An isoleucine on one of the target's helices lay at the center of this binding site, with side chains from two binder helices gathered around it. The target was an anti-sigma factor antagonist from Desulfovibrionaceae, possibly a single domain of that protein, and the binder was a three-helix minibinder of 64 residues. All structures and changes in binding described here were computed, and none was observed experimentally.

Target sequence: MELIVTTTGPVTVLKIDGRLDSGSSKELEDKVMGVVTGGATKVVMDFGGVDYINSSGLRVLLMAFQHLKRGGGMLHLCDIKDYMREVFEISGYNELFPIFPDQAQAVAGFKG

Starting binder: QTLARILLNPDFDDKDFDKQFYSVVKRRAKRFFKKRAKSNDPNDKAVRQVLDFMDDMKKEIAKR

Folding the sequences together gives this model.
């Protein structure tokens, strides 16, 4: 799993590439929690390179969201492959997180 | 709405979360498979992803 962190204005973007299993989800958790405890309040996660996610990976997103909400922030998701969306739907995450087609739209979603 | 309440409940400990989350996922997955059975497409990537996800969840719960 590879993770790239960039900043676009007030928005922090995490692009995830590879598989989110129990081991790599720990790596994601450490990075994401470092970002949100460091003060980030508007976070985008880009799943364009993600071809597998298990329950550990989904739990990281929930932990990040809970922390962001306490700080008045929000988590936006983007670029989820069509076949991967079904995993988000059966988990209910499509009802919890705004999902956008790409990073640009996910970033623009914070203006609204 | 019920699922959001489970996912956002800050009072869940890890073992209660896993059990309740699996129950919700199992119910929603059954509905997904019922709808997809009508398509009769054995190479449906979405079906394979959901099957792999469910199998992984069962293994993770059995370990803990």

The isoleucine, target Ile90, was met by binder Val25, Arg28, Val50 and Phe53. The binder's first helix lay against target Leu62 and Phe65, while salt bridges reached target Arg59, Glu86 and Glu95. Each variant was built on the template, meaning the best design up to that point, and compared with it.

## Variant 1: positions 28 and 53

The predicted effect of Arg28Glu/Phe53Lys on binding was strongly unfavorable, and no reliable complex emerged. In the binder's second helix, Arg28 had formed a salt bridge with target Glu95; in the third, Phe53 had rested against target Leu58, Val87 and Ile90. An acid facing an acid and a charge among nonpolar groups were both plausible liabilities, but their effects could not be separated.

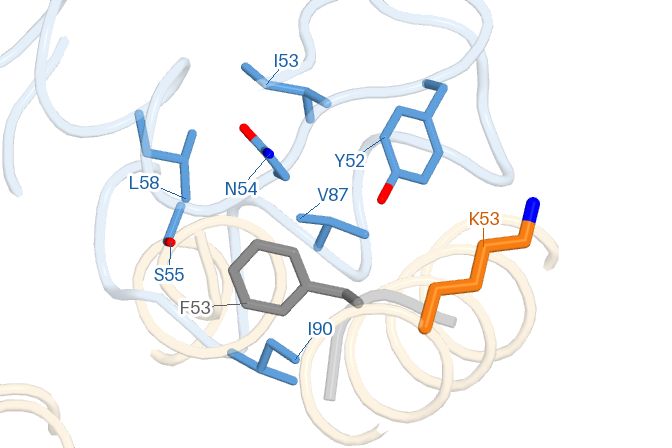
Phe53Lys overlaid on the earlier pose near target Leu58, Val87 and Ile90, with the old side chain gray, the new one orange and target residues blue. Only one of the repeated predictions is pictured each time, with dashes for its possible hydrogen bonds; the text follows the consensus of the predictions, so the two can differ.

## Variant 2: position 32

For Phe32His, the computed verdict was much worse binding. The binder's phenylalanine had leaned from the second helix against target Glu86, whereas the histidine variant could not be placed with confidence. The smaller, more polar ring may have covered that surface poorly.

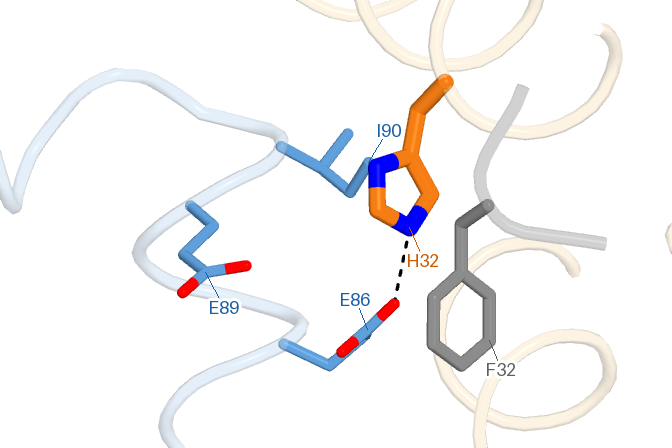
Phe32His beside target Glu86, Glu89 and Ile90.

## Variant 3: position 28

Introduced into the template, Arg28Asn produced no net change in predicted binding and was not kept. Asparagine gave up the salt bridge to target Glu95 and the hydrogen bond to the Glu89 backbone, but still touched Ile90 and bonded to its backbone. The salt bridge therefore seemed dispensable.

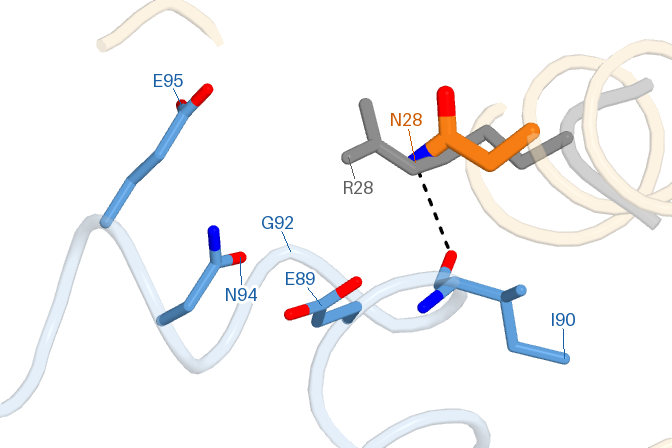
Arg28Asn near target Glu89, Ile90 and Glu95.

## Variant 4: position 29

With the template as the baseline, Ala29Lys sharply lowered predicted affinity. This alanine in the binder's second helix had only grazed target Ile90. No trustworthy pose was found with lysine, perhaps because a long, charged side chain had no room there.

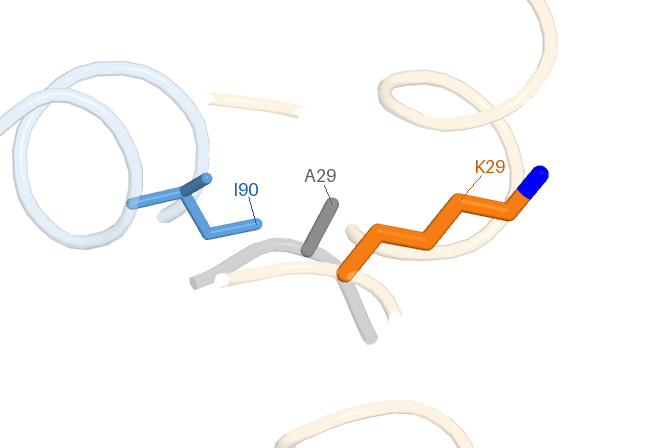
Ala29Lys next to target Ile90.

## Variant 5: position 21

The Phe21Trp substitution boosted modelled affinity and became part of the template. From the binder's second helix, phenylalanine had touched target Ser91. Tryptophan reached Leu58, Arg59 and Tyr93 and hydrogen-bonded to the Ser91 backbone. Its broader ring and indole NH probably outweighed the accompanying loss of contact between binder Phe53 and target Ile90.

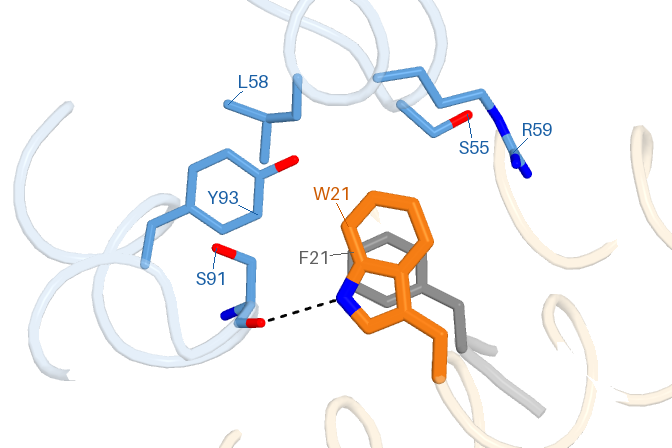
Phe21Trp among target Leu58, Arg59, Ser91 and Tyr93.

## Variant 6: positions 7 and 32

For Leu7Gln/Phe32Asn, the model returned severely impaired binding and no dependable pose. Binder Leu7, in the first helix, had lain against target Leu62 and Leu96, and binder Phe32 against target Glu86. Both substitutions replaced nonpolar surface with an amide, and either could have been responsible.

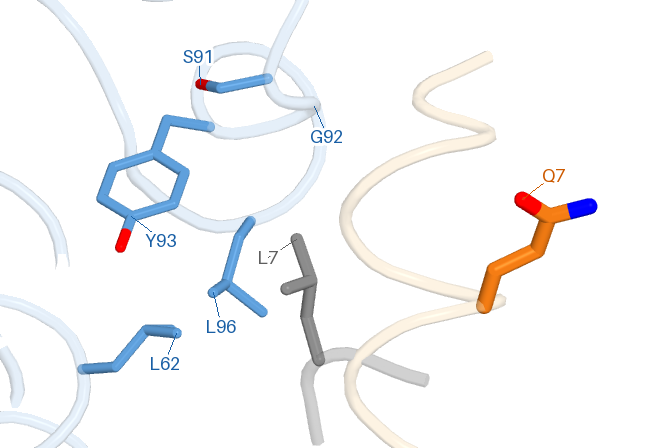
Leu7Gln overlaid on the earlier pose near target Leu62, Tyr93 and Leu96.

## Variant 7: position 45

The computed effect of Lys45Arg was essentially nil, and the template kept its lysine. At this third-helix position, arginine preserved the contact with target Tyr83 and added a hydrogen bond to it. Such a bond may earn little when water can satisfy the same groups.

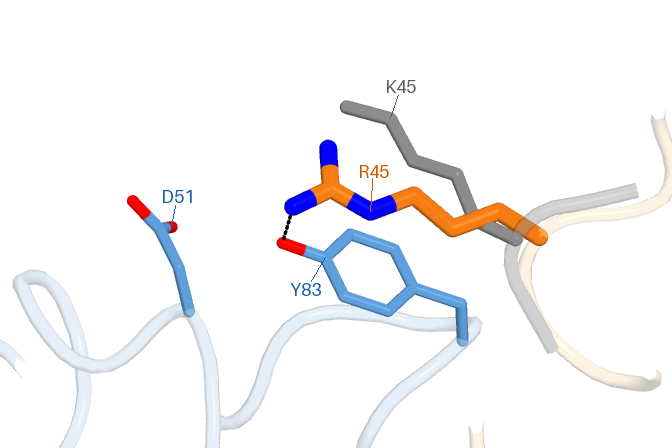
Lys45Arg near target Asp51 and Tyr83.

## Variant 8: position 53

The prediction for Phe53Trp was much weaker binding. Tryptophan retained the phenylalanine's contacts with target Asn54, Ser55, Leu58 and Val87 and added Ile90 and Ser91, while binder Val50 lost target Glu86. The contacts alone did not explain so large a loss, though the bigger ring may have strained a space already well filled.

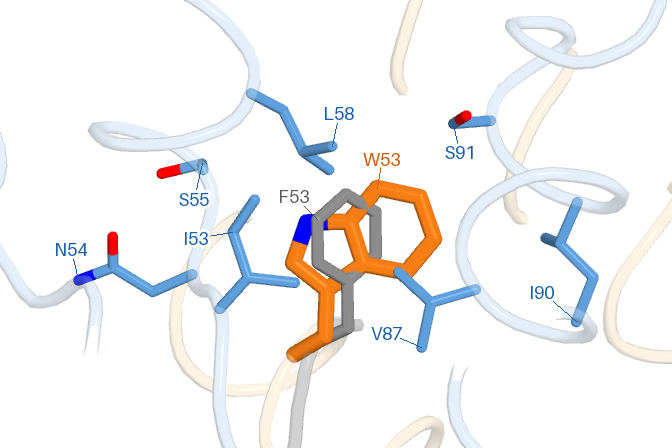
Phe53Trp among target Asn54, Ser55, Leu58, Val87, Ile90 and Ser91.

## Variant 9: positions 17 and 32

Placed in the template, Phe17Met/Phe32Arg produced a loss in predicted binding. Binder Phe17, in the second helix, had touched target Leu62; methionine made no lasting contact, and binder Leu7 also lost Leu62. Arg32 formed salt bridges with target Glu86 and Glu89, yet the pair still fell short, with neither substitution's share established.

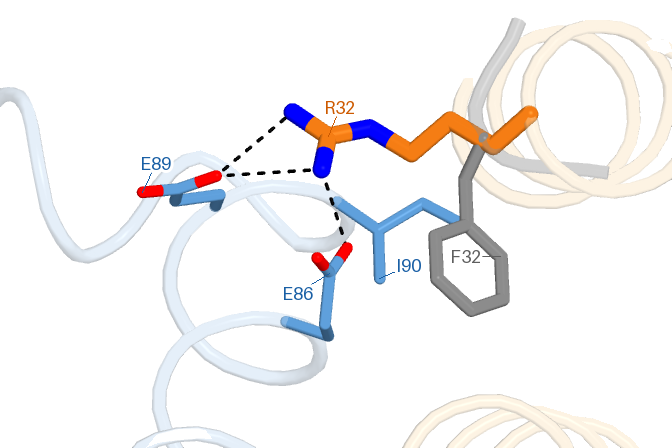
Phe32Arg near target Glu86, Glu89 and Ile90.

## Variant 10: position 28

Against the template now carrying Trp21, Arg28Asn left predicted affinity near baseline and was not adopted. Asparagine again gave up target Glu95, stayed against Ile90 and bonded to the Ile90 backbone, where arginine had bonded to that of Glu89. A backbone hydrogen bond and contact with Ile90 appeared to suffice.

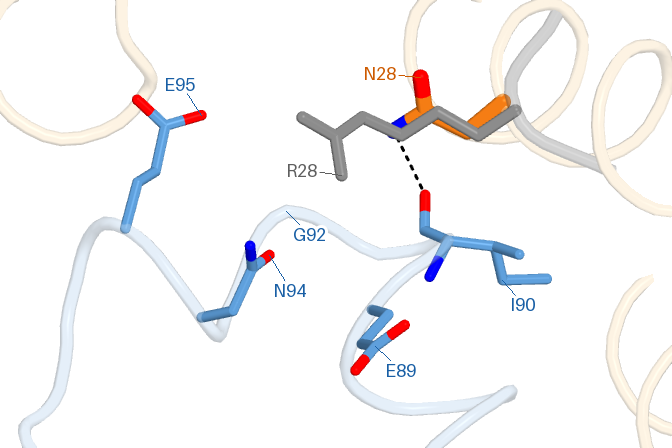
Arg28Asn alongside target Glu89, Ile90 and Glu95.

## Variant 11: positions 12 and 53

The Phe12Met/Phe53Thr pair compromised modelled affinity. Phe12, in a binder loop, had brushed target Gln66, and methionine found no stable partner. Thr53 kept target Val87 but lost Asn54, Ser55 and Leu58. Underfilling that space was a likely cause, although the substitution was not tested alone.

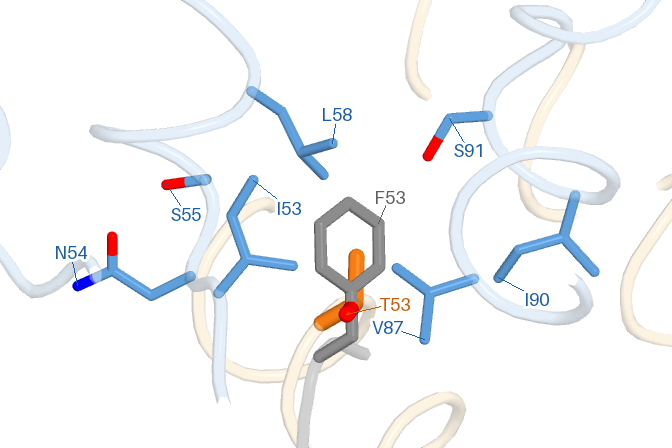
Phe53Thr near target Asn54, Ser55, Leu58 and Val87.

## Variant 12: position 25

For Val25Ser, the model indicated improved binding, and the serine was carried forward. Valine in the binder's second helix had pressed against target Ile90, whereas serine only skimmed Ile90 and Ser91. Binder Met54 gained contact with Ile90, and binder Leu3 lost target Gly92. A smaller side chain may have let the neighboring residues settle more closely around the isoleucine.

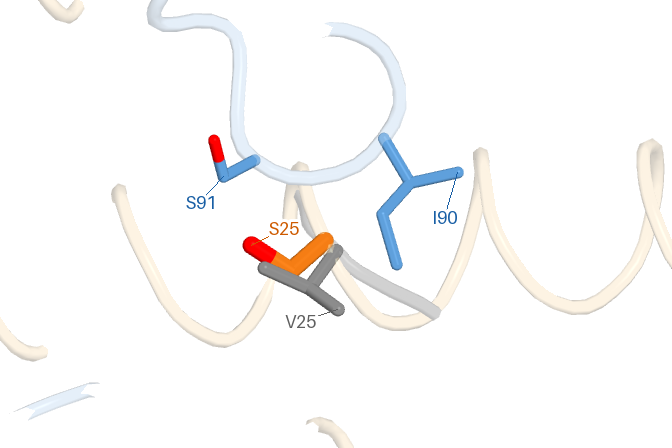
Val25Ser beside target Ile90 and Ser91.

## Variant 13: positions 29 and 45

Ala29Gly/Lys45Arg had a neutral predicted effect, so the template stood. Like alanine, Gly29 scarcely reached target Ile90, and Arg45 again hydrogen-bonded to target Tyr83. Binder Met54 and Met57 lost their contacts with target Ile90 and Ser55, respectively. Position 29 seemed to accept a smaller residue far more readily than it had lysine.

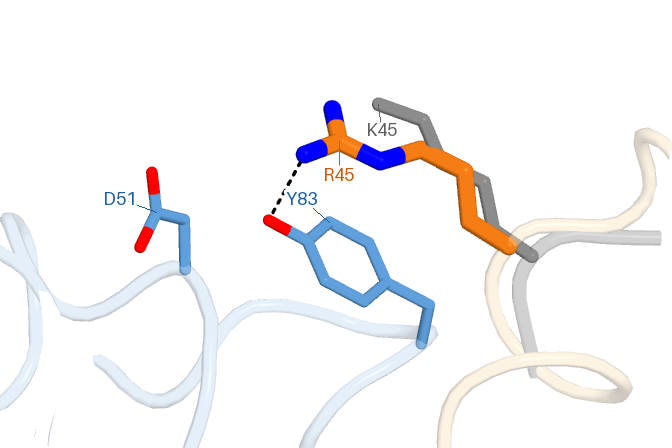
Lys45Arg beside target Asp51 and Tyr83.

## Variant 14: positions 4 and 57

The computed verdict on Ala4Leu/Met57Phe was better binding, and both substitutions entered the template. In the binder's first helix, Leu4 made firm contact with target Leu96, which alanine had hardly reached. In the third, Phe57 lay against target Ser55 as methionine had. Binder Asp56 gained a hydrogen bond to target Asn54, while binder Asp52 lost one to target Tyr52. Added nonpolar surface may have helped, but neither substitution could be credited alone.

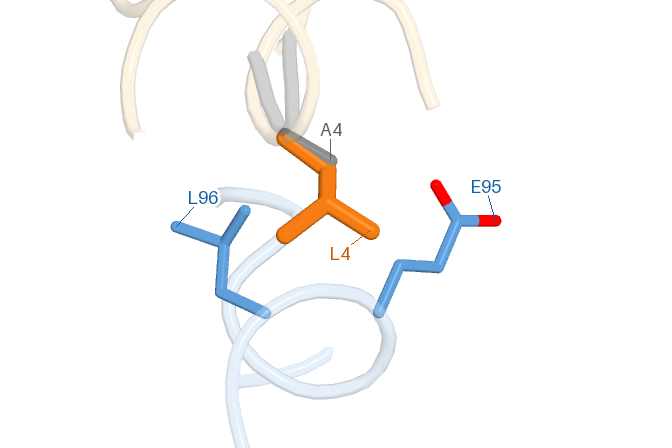
Ala4Leu near target Glu95 and Leu96.

## Variant 15: position 17

Introduced into the template, Phe17Leu produced a drop in predicted binding. Phenylalanine had touched target Leu62 and Leu96, but leucine, like methionine earlier, held no steady contact. Binder Leu7 also lost target Phe65 and a backbone hydrogen bond to Lys69. The aromatic ring was probably needed to reach the two leucines.

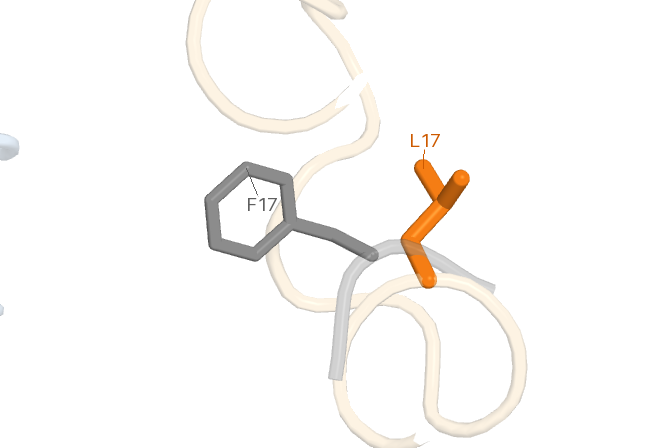
Phe17Leu with the old binder overlaid on the new pose and no target residue close enough to be drawn.

## Variant 16: position 32

Relative to the template, Phe32Pro greatly lowered expected affinity and left the pose uncertain. The binder's phenylalanine had by then been covering both target Glu86 and Ile90. Proline removed that ring and, lacking a backbone NH, probably also distorted the second helix.

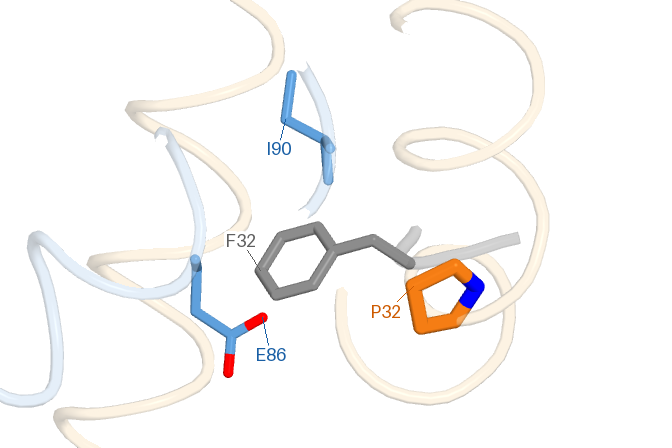
Phe32Pro overlaid on the earlier pose near target Glu86 and Ile90.

## Variant 17: position 4

The Leu4Glu substitution reduced predicted affinity. Glutamate still touched target Leu96 and also reached Phe65, but binder Ser25 lost target Ile90 and binder Phe53 lost target Ser91. A carboxylate was likely a poor match for those nonpolar neighbors, especially with target Glu95 nearby.

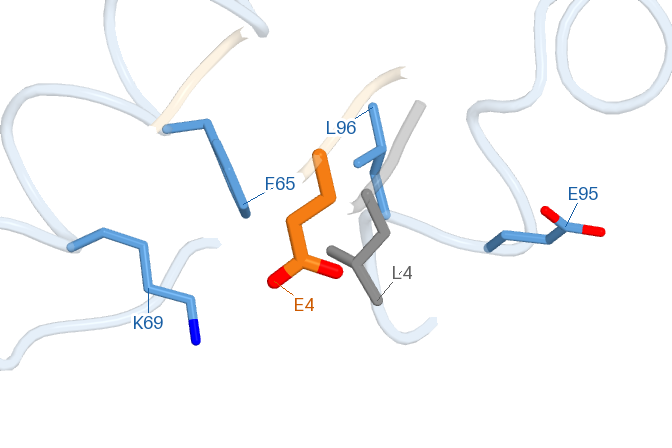
Leu4Glu among target Phe65, Lys69, Glu95 and Leu96.

## Variant 18: position 25

For Ser25Phe, the model gave greatly impaired binding. Serine had come to rest against target Ile90, and phenylalanine contacted both Ile90 and Ser91. Binder Leu7 lost target Phe65 and Lys69, and binder Phe12 lost target Gln66. With serine ahead of valine and phenylalanine far behind serine, bulk here appeared to disturb the binder's seating.

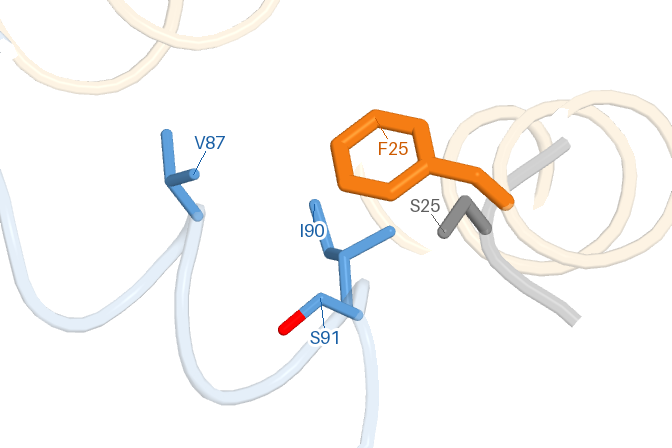
Ser25Phe near target Val87, Ile90 and Ser91.

## Variant 19: position 57

The predicted effect of Phe57Tyr was strongly unfavorable. Both rings lay against target Ser55, but with tyrosine, binder Leu7, Leu8 and Phe12 lost contacts with target Lys69, Phe65 and Gln66, respectively. The added hydroxyl found no hydrogen-bond partner on the target, although the contacts did not account for the size of the loss.

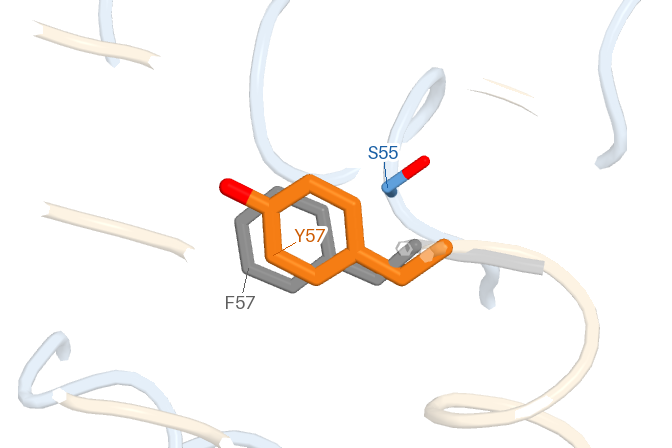
Phe57Tyr beside target Ser55.

## What the target favored

The best design carried Ala4Leu/Phe21Trp/Val25Ser/Met57Phe. Its predicted binding was far better than that of the starting binder, and its interface was modelled with confidence.

Final binder: QTLLRILLNPDFDDKDFDKQWYSVSKRRAKRFFKKRAKSNDPNDKAVRQVLDFMDDFKKEIAKR

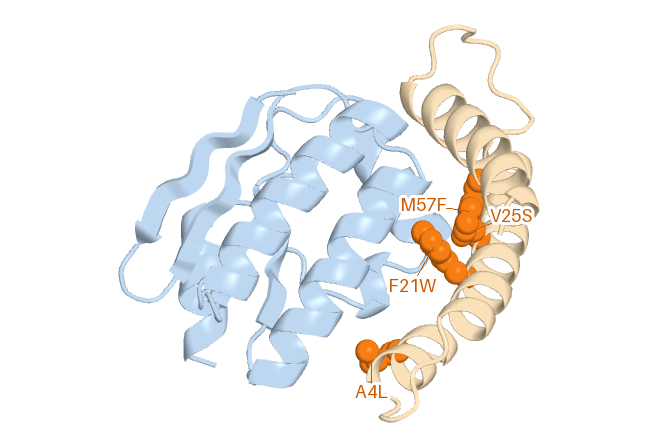
The final complex, with the target pale blue, the binder pale orange and the side chains that differ from the start shown as orange spheres.

The predictions favored a close fit around target Ile90, with small residues at binder positions 25 and 29 flanked by phenylalanines at 32 and 53. Tryptophan suited position 21, where it reached target Leu58 and Tyr93 and bonded to the Ser91 backbone. The target's nonpolar patch of Leu62, Phe65 and Leu96 was best served by binder Leu4, Leu7 and Phe17, although Leu7 was never changed alone. Phenylalanine was much preferred to tyrosine at binder position 57, opposite target Ser55.

Polar positions were more forgiving in the models: arginine or asparagine served at binder position 28, and lysine or arginine at 45. The salt bridges from binder Asp18 to target Arg59 and from binder Arg36 to target Glu86 were present in both the starting and final designs but went untested.

The predictions argued against bulk at binder positions 25 and 29, a larger ring at 53, an acid at 4, and replacing the phenylalanines at 17 and 32. Extra contacts did not by themselves bring a predicted gain; the favored side chains were those whose size and polarity matched the space available.